# A minibinder against a charged face of L-rhamnose mutarotase

This site on L-rhamnose mutarotase, from a Gemmatimonadota bacterium, posed a problem of mixed chemistry. Acidic and basic side chains lay among a few hydrophobic ones, across helices and a loop, and any binder covering them had to compete with water for the charged groups. All structures and binding outcomes here were computed, and none was measured.

Target sequence: MQQFGLTLELKDDPEIIAKYKEFHANPWLEPLQGAKDVGVVDMKIFLLGTRMFMYLTAVDDFVPERDFARYMEQNPKAREWDDLMRTFQQKVPEAKEDEWWATMELVFDMQLHI

Starting binder: NKKKKKKEREELSKELEELALEYAKENPDLDGLAEPLIEIIREKLKEGTLSIHSLQDAFFDYFKENGLPLSDFIDFFAYIIEEYYKRQEQ

Modelled complex:
């Protein structure tokens, strides 16, 4: 089981933030199934102000860049959902050129020490 | 393939221009936005950078720079996305 931390921002506007939360309270189901099909086990998104943190767990052979691309290529509804979500979002300054959600470094895992 | 990608961008530009005109027709308060937004689409096509994502960024910047409600940007671009994907379904 793999774990990934990713970060992204929302556009700094109260109506945009509220509508983003509303979409995630009643999400489209096809993107969720598409994510599971490529090896995503669970996904949680946390928000503070405009900054988001995604905690993603996945199968052992999951590769984010490769399998996120498969997810998008295989699922028209996932592509549509992604396009729609981007209207609410913006990159963090640290994001690489080829990233939307920026990958974060795991700096501490308590389980490795117990 | 370079020829295939250029043709795809030209087809995308045509569809996006049509959708912008349709939205303005259905939303008279926004009618004056059709021409500036079509110009943005054509500029992205000319630069070879036209995509859904590059257009989102350019439209967002246009709404922000002109003091237009960002809720109108969301509604407009959500319409474009929904109609674009509908047209891809045959």
């Amino acid at each position: 089981m793999q774990q990934f931390g990713l970060t992204l921002e929302l556009k700094d506007d109260p109506e945009i933030i509220a509508k983003y939360k509303e979409f995630h309270a009643n999400p489209w189901l096809e993107p969720l199934q598409g994510a599971k099909d490529v090896g995503v086990v669970d996904m949680k998104i946390f928000l503070l102000g405009t900054r988001m943190f995604m905690y993603l767990t996945a199968v052992d052979d999951f590769v984010p860049e490769r399998d996120f691309a498969r997810y998008m290529e295989q699922n028209p509804k996932a592509r549509e959902w992604d396009d729609l979500m981007r209207t609410f979002q913006q990159k963090v300054p640290e994001a690489k050129e080829d990233e939307w959600w920026a990958t974060m470094e795991l700096v501490f895992d308590m389980q490795l020490h117990i | 393939n370079k020829k295939k990608k250029k043709k795809e961008r030209e087809e995308l530009s045509k569809e996006l221009e049509e959708l912008a005109l349709e939205y303005a027709k259905e939303n008279p308060d926004l009618d004056g936005l059709a021409e500036p937004l079509i110009e943005i689409i054509r500029e992205k096509l000319k630069e070879g950078t036209l995509s859904i994502h590059s257009l989102q960024d350019a439209f967002f910047d246009y709404f922000k720079e002109n003091g237009l409600p960002l809720s109108d940007f969301i509604d407009f671009f959500a319409y474009i996305i929904e109609e674009y994907y509908k047209r891809q379904e045959q």

The binder engaged the site through helices 3 and 4. Helix 3 carried I52, H53, Q56 and F60, while helix 4 carried L70, F73, I74, D75, F77, I81 and Y85. Each step was made on, and compared with, the best design so far, called the template.

## Where helices 3 and 4 meet the target

Step 1, F77H, was predicted to bind worse. The phenylalanine had rested against target T87, and with histidine the binder could not be placed reliably. A more polar ring may have been a poor partner for the threonine's methyl group.

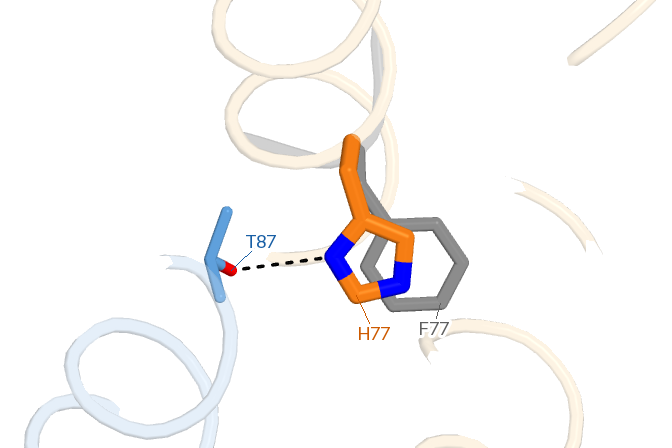
F77H beside target T87, with the old side chain gray, the new one orange and target residues blue. These views use one predicted model apiece and draw its polar contacts as dashes; some don't hold up in repeat predictions, and the text doesn't count them.

With I81T in step 2, the modelled interaction got much weaker. The isoleucine had lain against target D83, whereas the variant had no dependable pose. Although its partner was an acid, this position seemed to need nonpolar bulk.

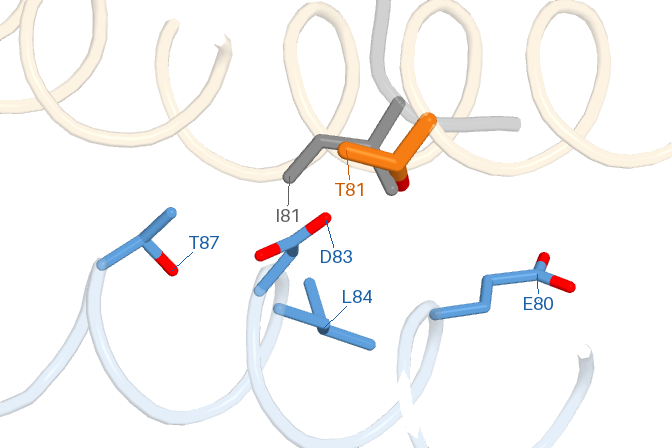
I81T with target E80, D83, L84 and T87.

Step 3, F60Q, was predicted to be severely damaging. The ring had leaned on target K11, whose long hydrocarbon stem can suit an aromatic face. Glutamine offered no such face, a plausible cause, though its own contacts remained uncertain.

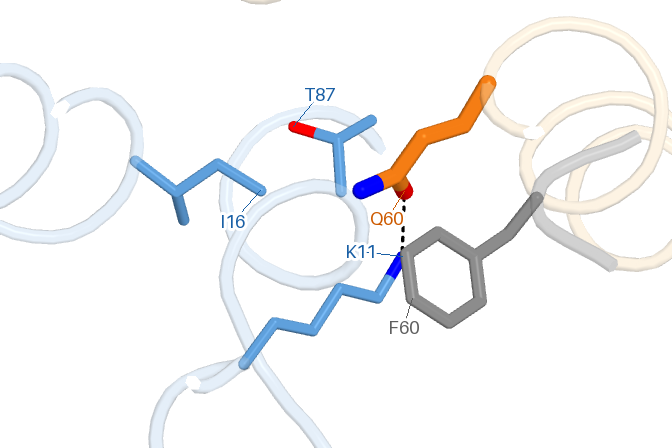
F60Q with target K11, I16 and T87.

Q56A, in step 4, was expected to hurt. The glutamine had hydrogen-bonded to the backbone of target D83 and touched target T87. An alanine side chain could not supply that bond, and no trustworthy arrangement of the complex emerged.

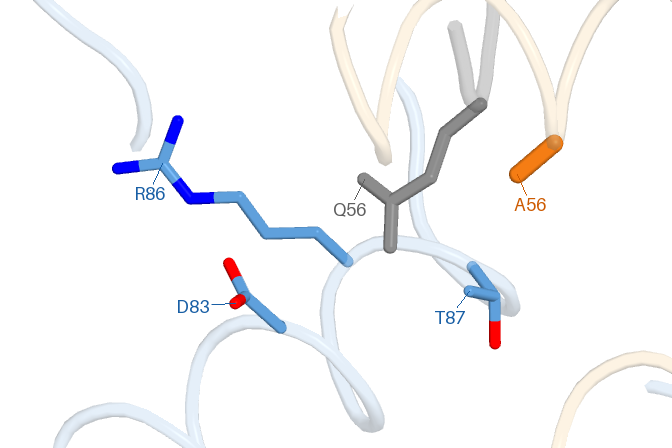
Q56A with target D83, R86 and T87.

Step 5 tried I81H, which was predicted to bind far worse. The pose became uncertain, leaving no clear substitute for isoleucine's contact with target D83. Both a smaller and a larger polar residue had now fared badly, suggesting that hydrophobic character mattered here.

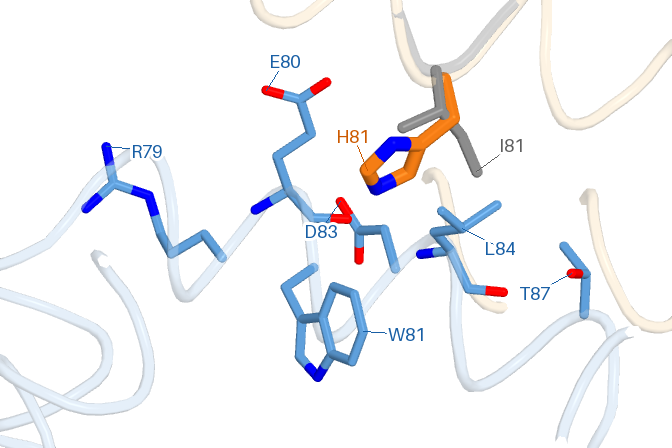
I81H laid onto the template's pose, with target R79, E80, W81, D83, L84 and T87.

In step 6, H53N+E82D weakened the modelled interaction. Binder H53 had hydrogen-bonded to target D83 and R86, while E82, on binder helix 4, had only grazed target E80. The variant's placement was unclear. Losing the histidine seemed the likelier cause, but the replacements were not tested separately.

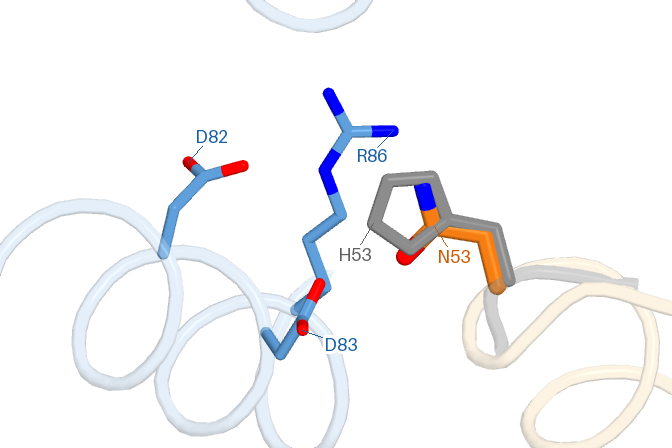
H53N with target D82, D83 and R86.

H53W, step 7, was expected to hurt badly. Histidine can donate and accept hydrogen bonds, a useful combination between target D83 and R86. The bulkier tryptophan ring can only donate, which may explain why no convincing pose was found.

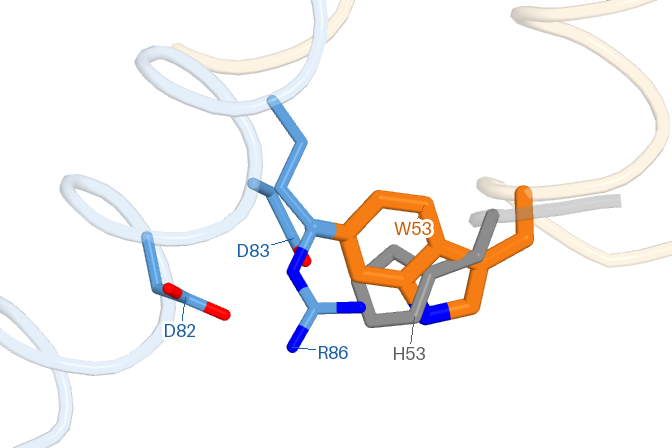
H53W with target D82, D83 and R86.

Step 8, F77V, made the modelled interaction stronger and became the template. Valine kept the contact with target T87. Elsewhere, binder Q56 gained a hydrogen bond to that threonine, binder D57 formed a salt bridge with target K11, and binder F73 reached target I16. Removing the rigid ring may have let these neighbours settle closer.

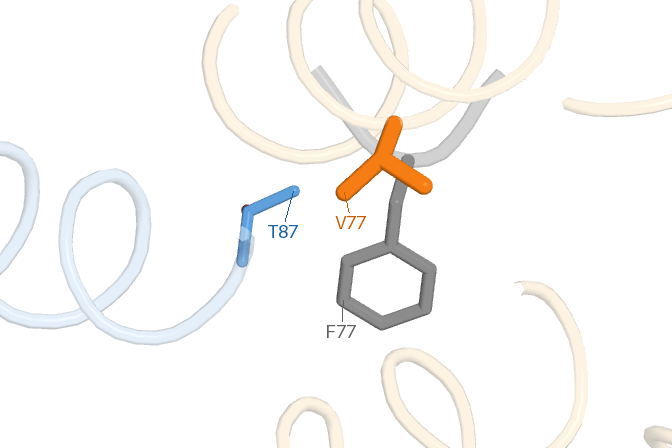
F77V beside target T87.

## Around target K11, E80 and T87

F60R, in step 9, was predicted to bind much worse. In the template, the phenylalanine touched target K11 and I16, but the arginine variant could not be positioned with confidence. Trading an aromatic surface for a positive charge beside a lysine was the probable difficulty.

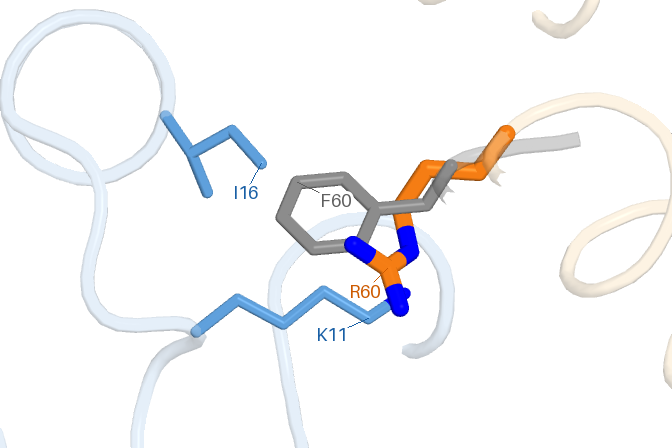
F60R with target K11 and I16.

Step 10, Y85D, was predicted to be highly damaging. The tyrosine had lain across target R79, E80 and D83, hydrogen-bonding to the R79 backbone and to D83. No reliable pose remained. Aspartate presumably lacked the reach, and it brought negative charge to an acidic patch.

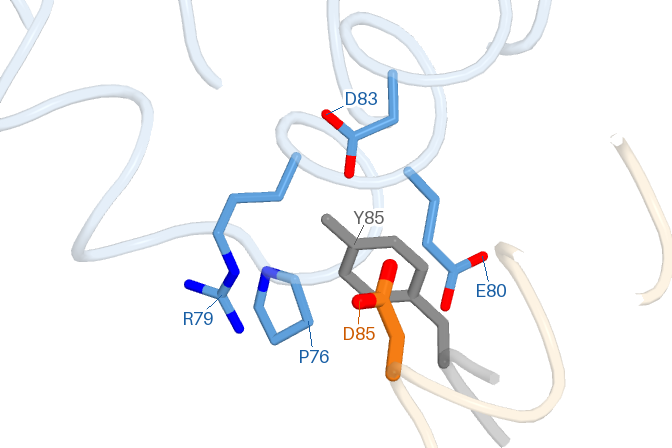
Y85D with target P76, R79, E80 and D83.

In step 11, S13A+E82K was predicted to be tolerated, with essentially no change, so the template stayed. Position 13, on binder helix 1, had no consistent target contact before or after, and lysine at 82 merely brushed target E80, as glutamate had. Binder I52 lost its contact with target D83, and binder Y85 its bond to the target R79 backbone, without evident net cost.

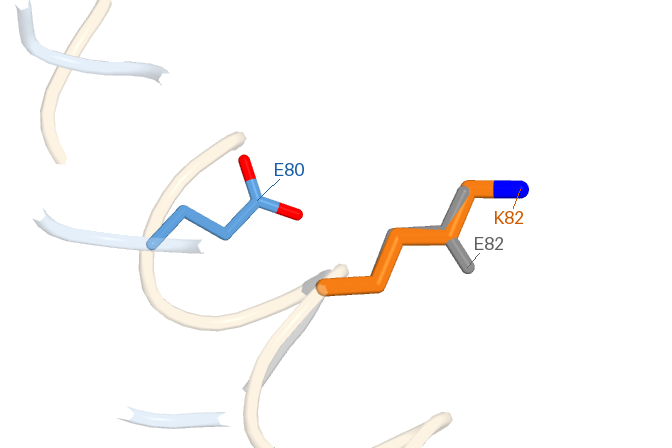
E82K near target E80.

V77M, step 12, was expected to help and was carried forward. Methionine met target T87 just as valine had, while binder I52 eased away from target D83. The contacts did not explain the gain, though a flexible nonpolar chain may have fitted the space better.

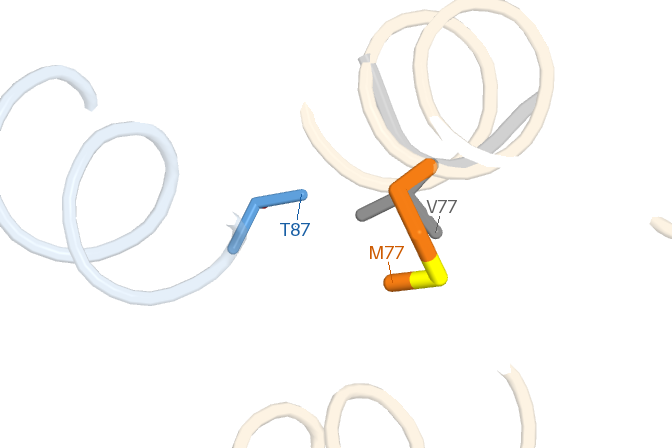
V77M beside target T87.

## Beside target D83 and E15

The modelled interaction got weaker with H53A in step 13. Histidine's hydrogen bonds to target D83 and R86 disappeared, along with its packing against that arginine, and alanine made no lasting contact. Binder I52 returned to target D83, apparently without making up the loss.

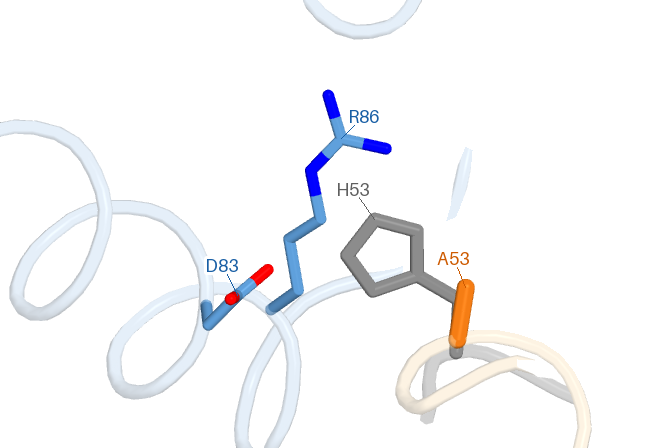
H53A with target D83 and R86.

Step 14, S71D, was predicted to bind worse. The serine, on binder helix 4, had shared a backbone hydrogen bond with target E15. Aspartate instead placed a negative charge close to that glutamate, so repulsion was the likely cause.

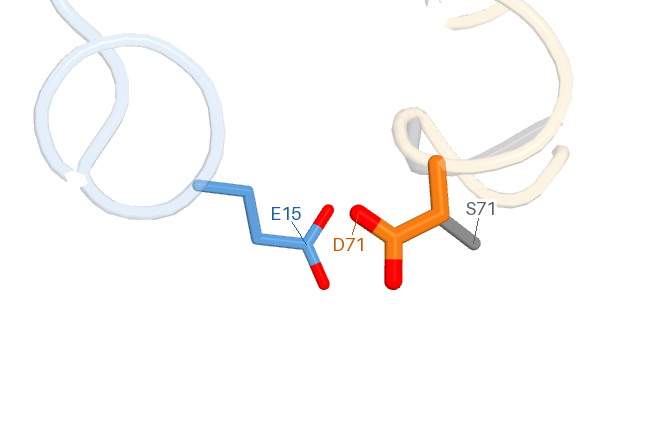
S71D beside target E15.

I52E, in step 15, greatly weakened the modelled interaction. Isoleucine had scarcely reached target D83, but glutamate set a like charge beside it. Binder Q56 lost its contact with target R86 and its bond to target T87, and binder F73 left target I16, although binder I81 gained target L84. Repulsion at a marginal position seemed to disturb the wider interface.

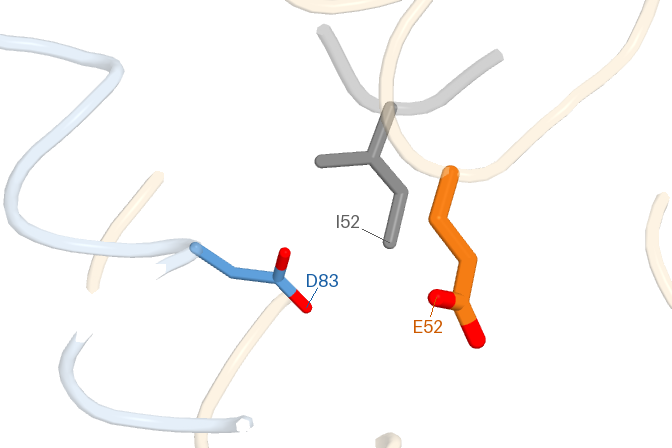
I52E beside target D83.

## The target's K11–D13 loop

Step 16, F60Y+E82S, was predicted to be advantageous, and both replacements entered the template. Phenylalanine had touched target K11 and I16. Tyrosine lay against target K11 and D13 and hydrogen-bonded to the aspartate, while serine at 82 only skimmed target E80, as before. The new bond was the likelier source of the gain, but neither replacement was tested alone.

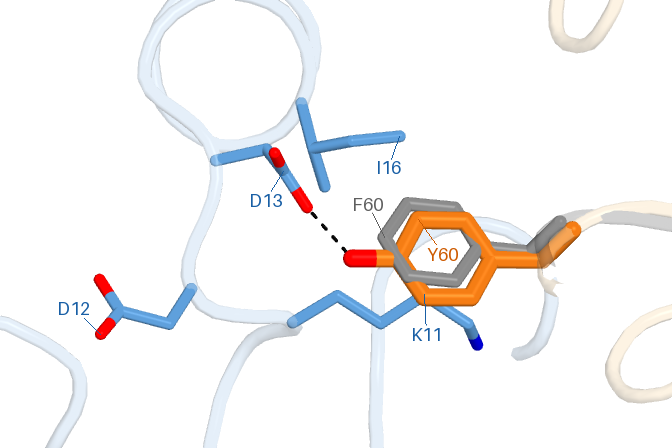
F60Y with target K11, D12, D13 and I16.

Y60K, step 17, was expected to hurt greatly. Lysine touched target K11 and I16 but gave up tyrosine's packing and hydrogen bond with target D13. Binder K64 also lost its salt bridge to that aspartate, and binder F73 its contact with target I16. Binder I52 and L70 gained contacts with target D83 and I16, respectively. As with arginine, a cation seemed a poor substitute for the ring.

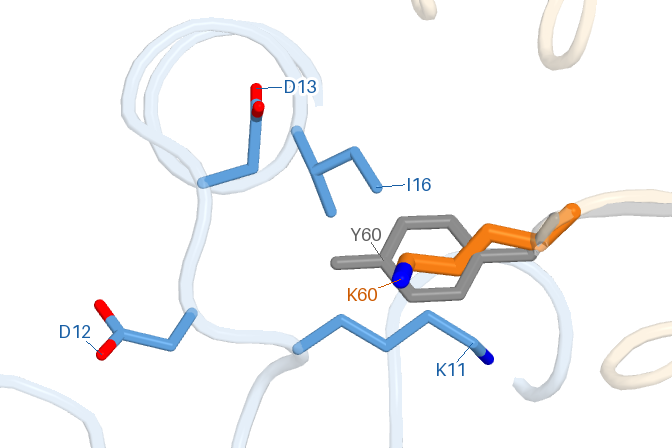
Y60K with target K11, D12, D13 and I16.

## The target helix from D83 to T87

In step 18, Q56Y was predicted to bind far worse. Tyrosine kept the bond to the target D83 backbone and the contacts with target R86 and T87, but lost the hydrogen bond to T87. It added packing and a hydrogen bond with target D83, which binder I52 also touched again. These contacts did not account for so large a decline, though the ring may have been too bulky.

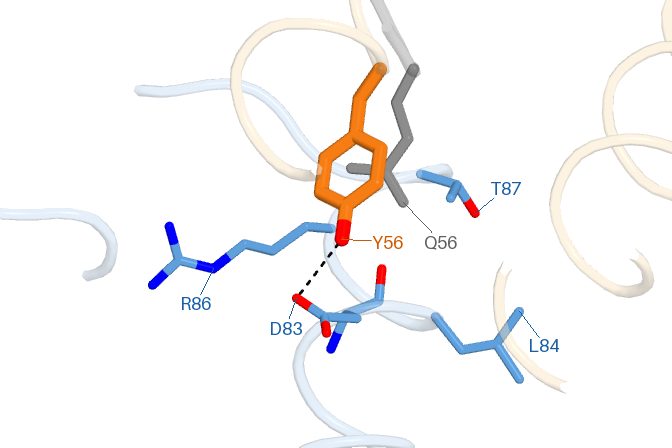
Q56Y with target D83, L84, R86 and T87.

Step 19, Q56E+M77N, made the modelled interaction weaker. Glutamate retained only the contact with target R86, probably because it lacked glutamine's hydrogen-bond donor. Asparagine stayed against target T87 and added a hydrogen bond to it, and binder I52 regained target D83. The effect of the new charge at 56 could not be separated from that of the added polarity at 77.

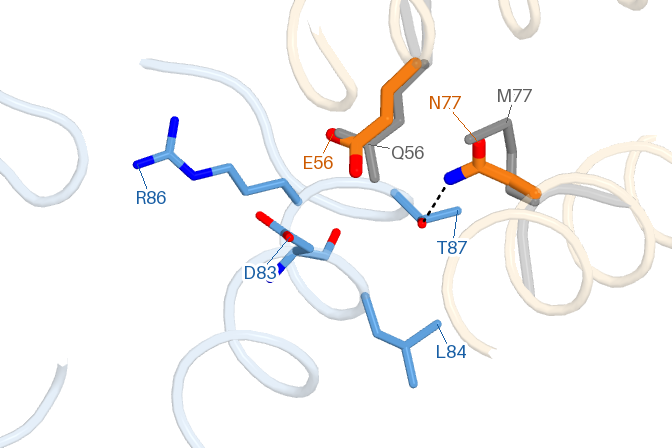
Q56E+M77N with target D83, L84, R86 and T87.

## The interface as a whole

The best design came from step 16. It differed from the start by F60Y+F77M+E82S and was predicted to bind far better, with a confidently modelled interface.

Final binder: NKKKKKKEREELSKELEELALEYAKENPDLDGLAEPLIEIIREKLKEGTLSIHSLQDAFYDYFKENGLPLSDFIDFMAYIISEYYKRQEQ

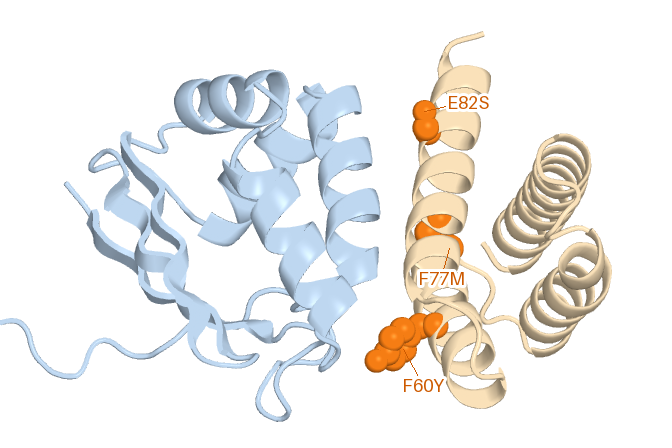
The final complex, with the target pale blue, the binder pale orange and side chains that differ from the start as orange spheres.

At the target's loop, the predictions favored an aromatic residue at binder position 60, with tyrosine able both to cover target K11 and to bond with target D13. Binder D57 and K64 flanked it with salt bridges to those same residues. Nearby, binder L70 met target D13, and binder F73 and I74 together covered target I16, K19, T87 and F88, although these supporting positions were never varied.

Along the target helix, the predictions favored glutamine at binder 56 for hydrogen bonding, a nonaromatic hydrophobic residue at 77 (methionine over valine), isoleucine at 81, and tyrosine at 85 for its ring and hydroxyl. Histidine at 53 was preferred to every alternative tried, though it was not among the final model's main contacts. The predictions argued against acids at binder 52, 71 and 85, which faced target acids, against cations or glutamine at 60, against polar residues at 81, and against either shortening the side chain at 56 or enlarging it to a ring.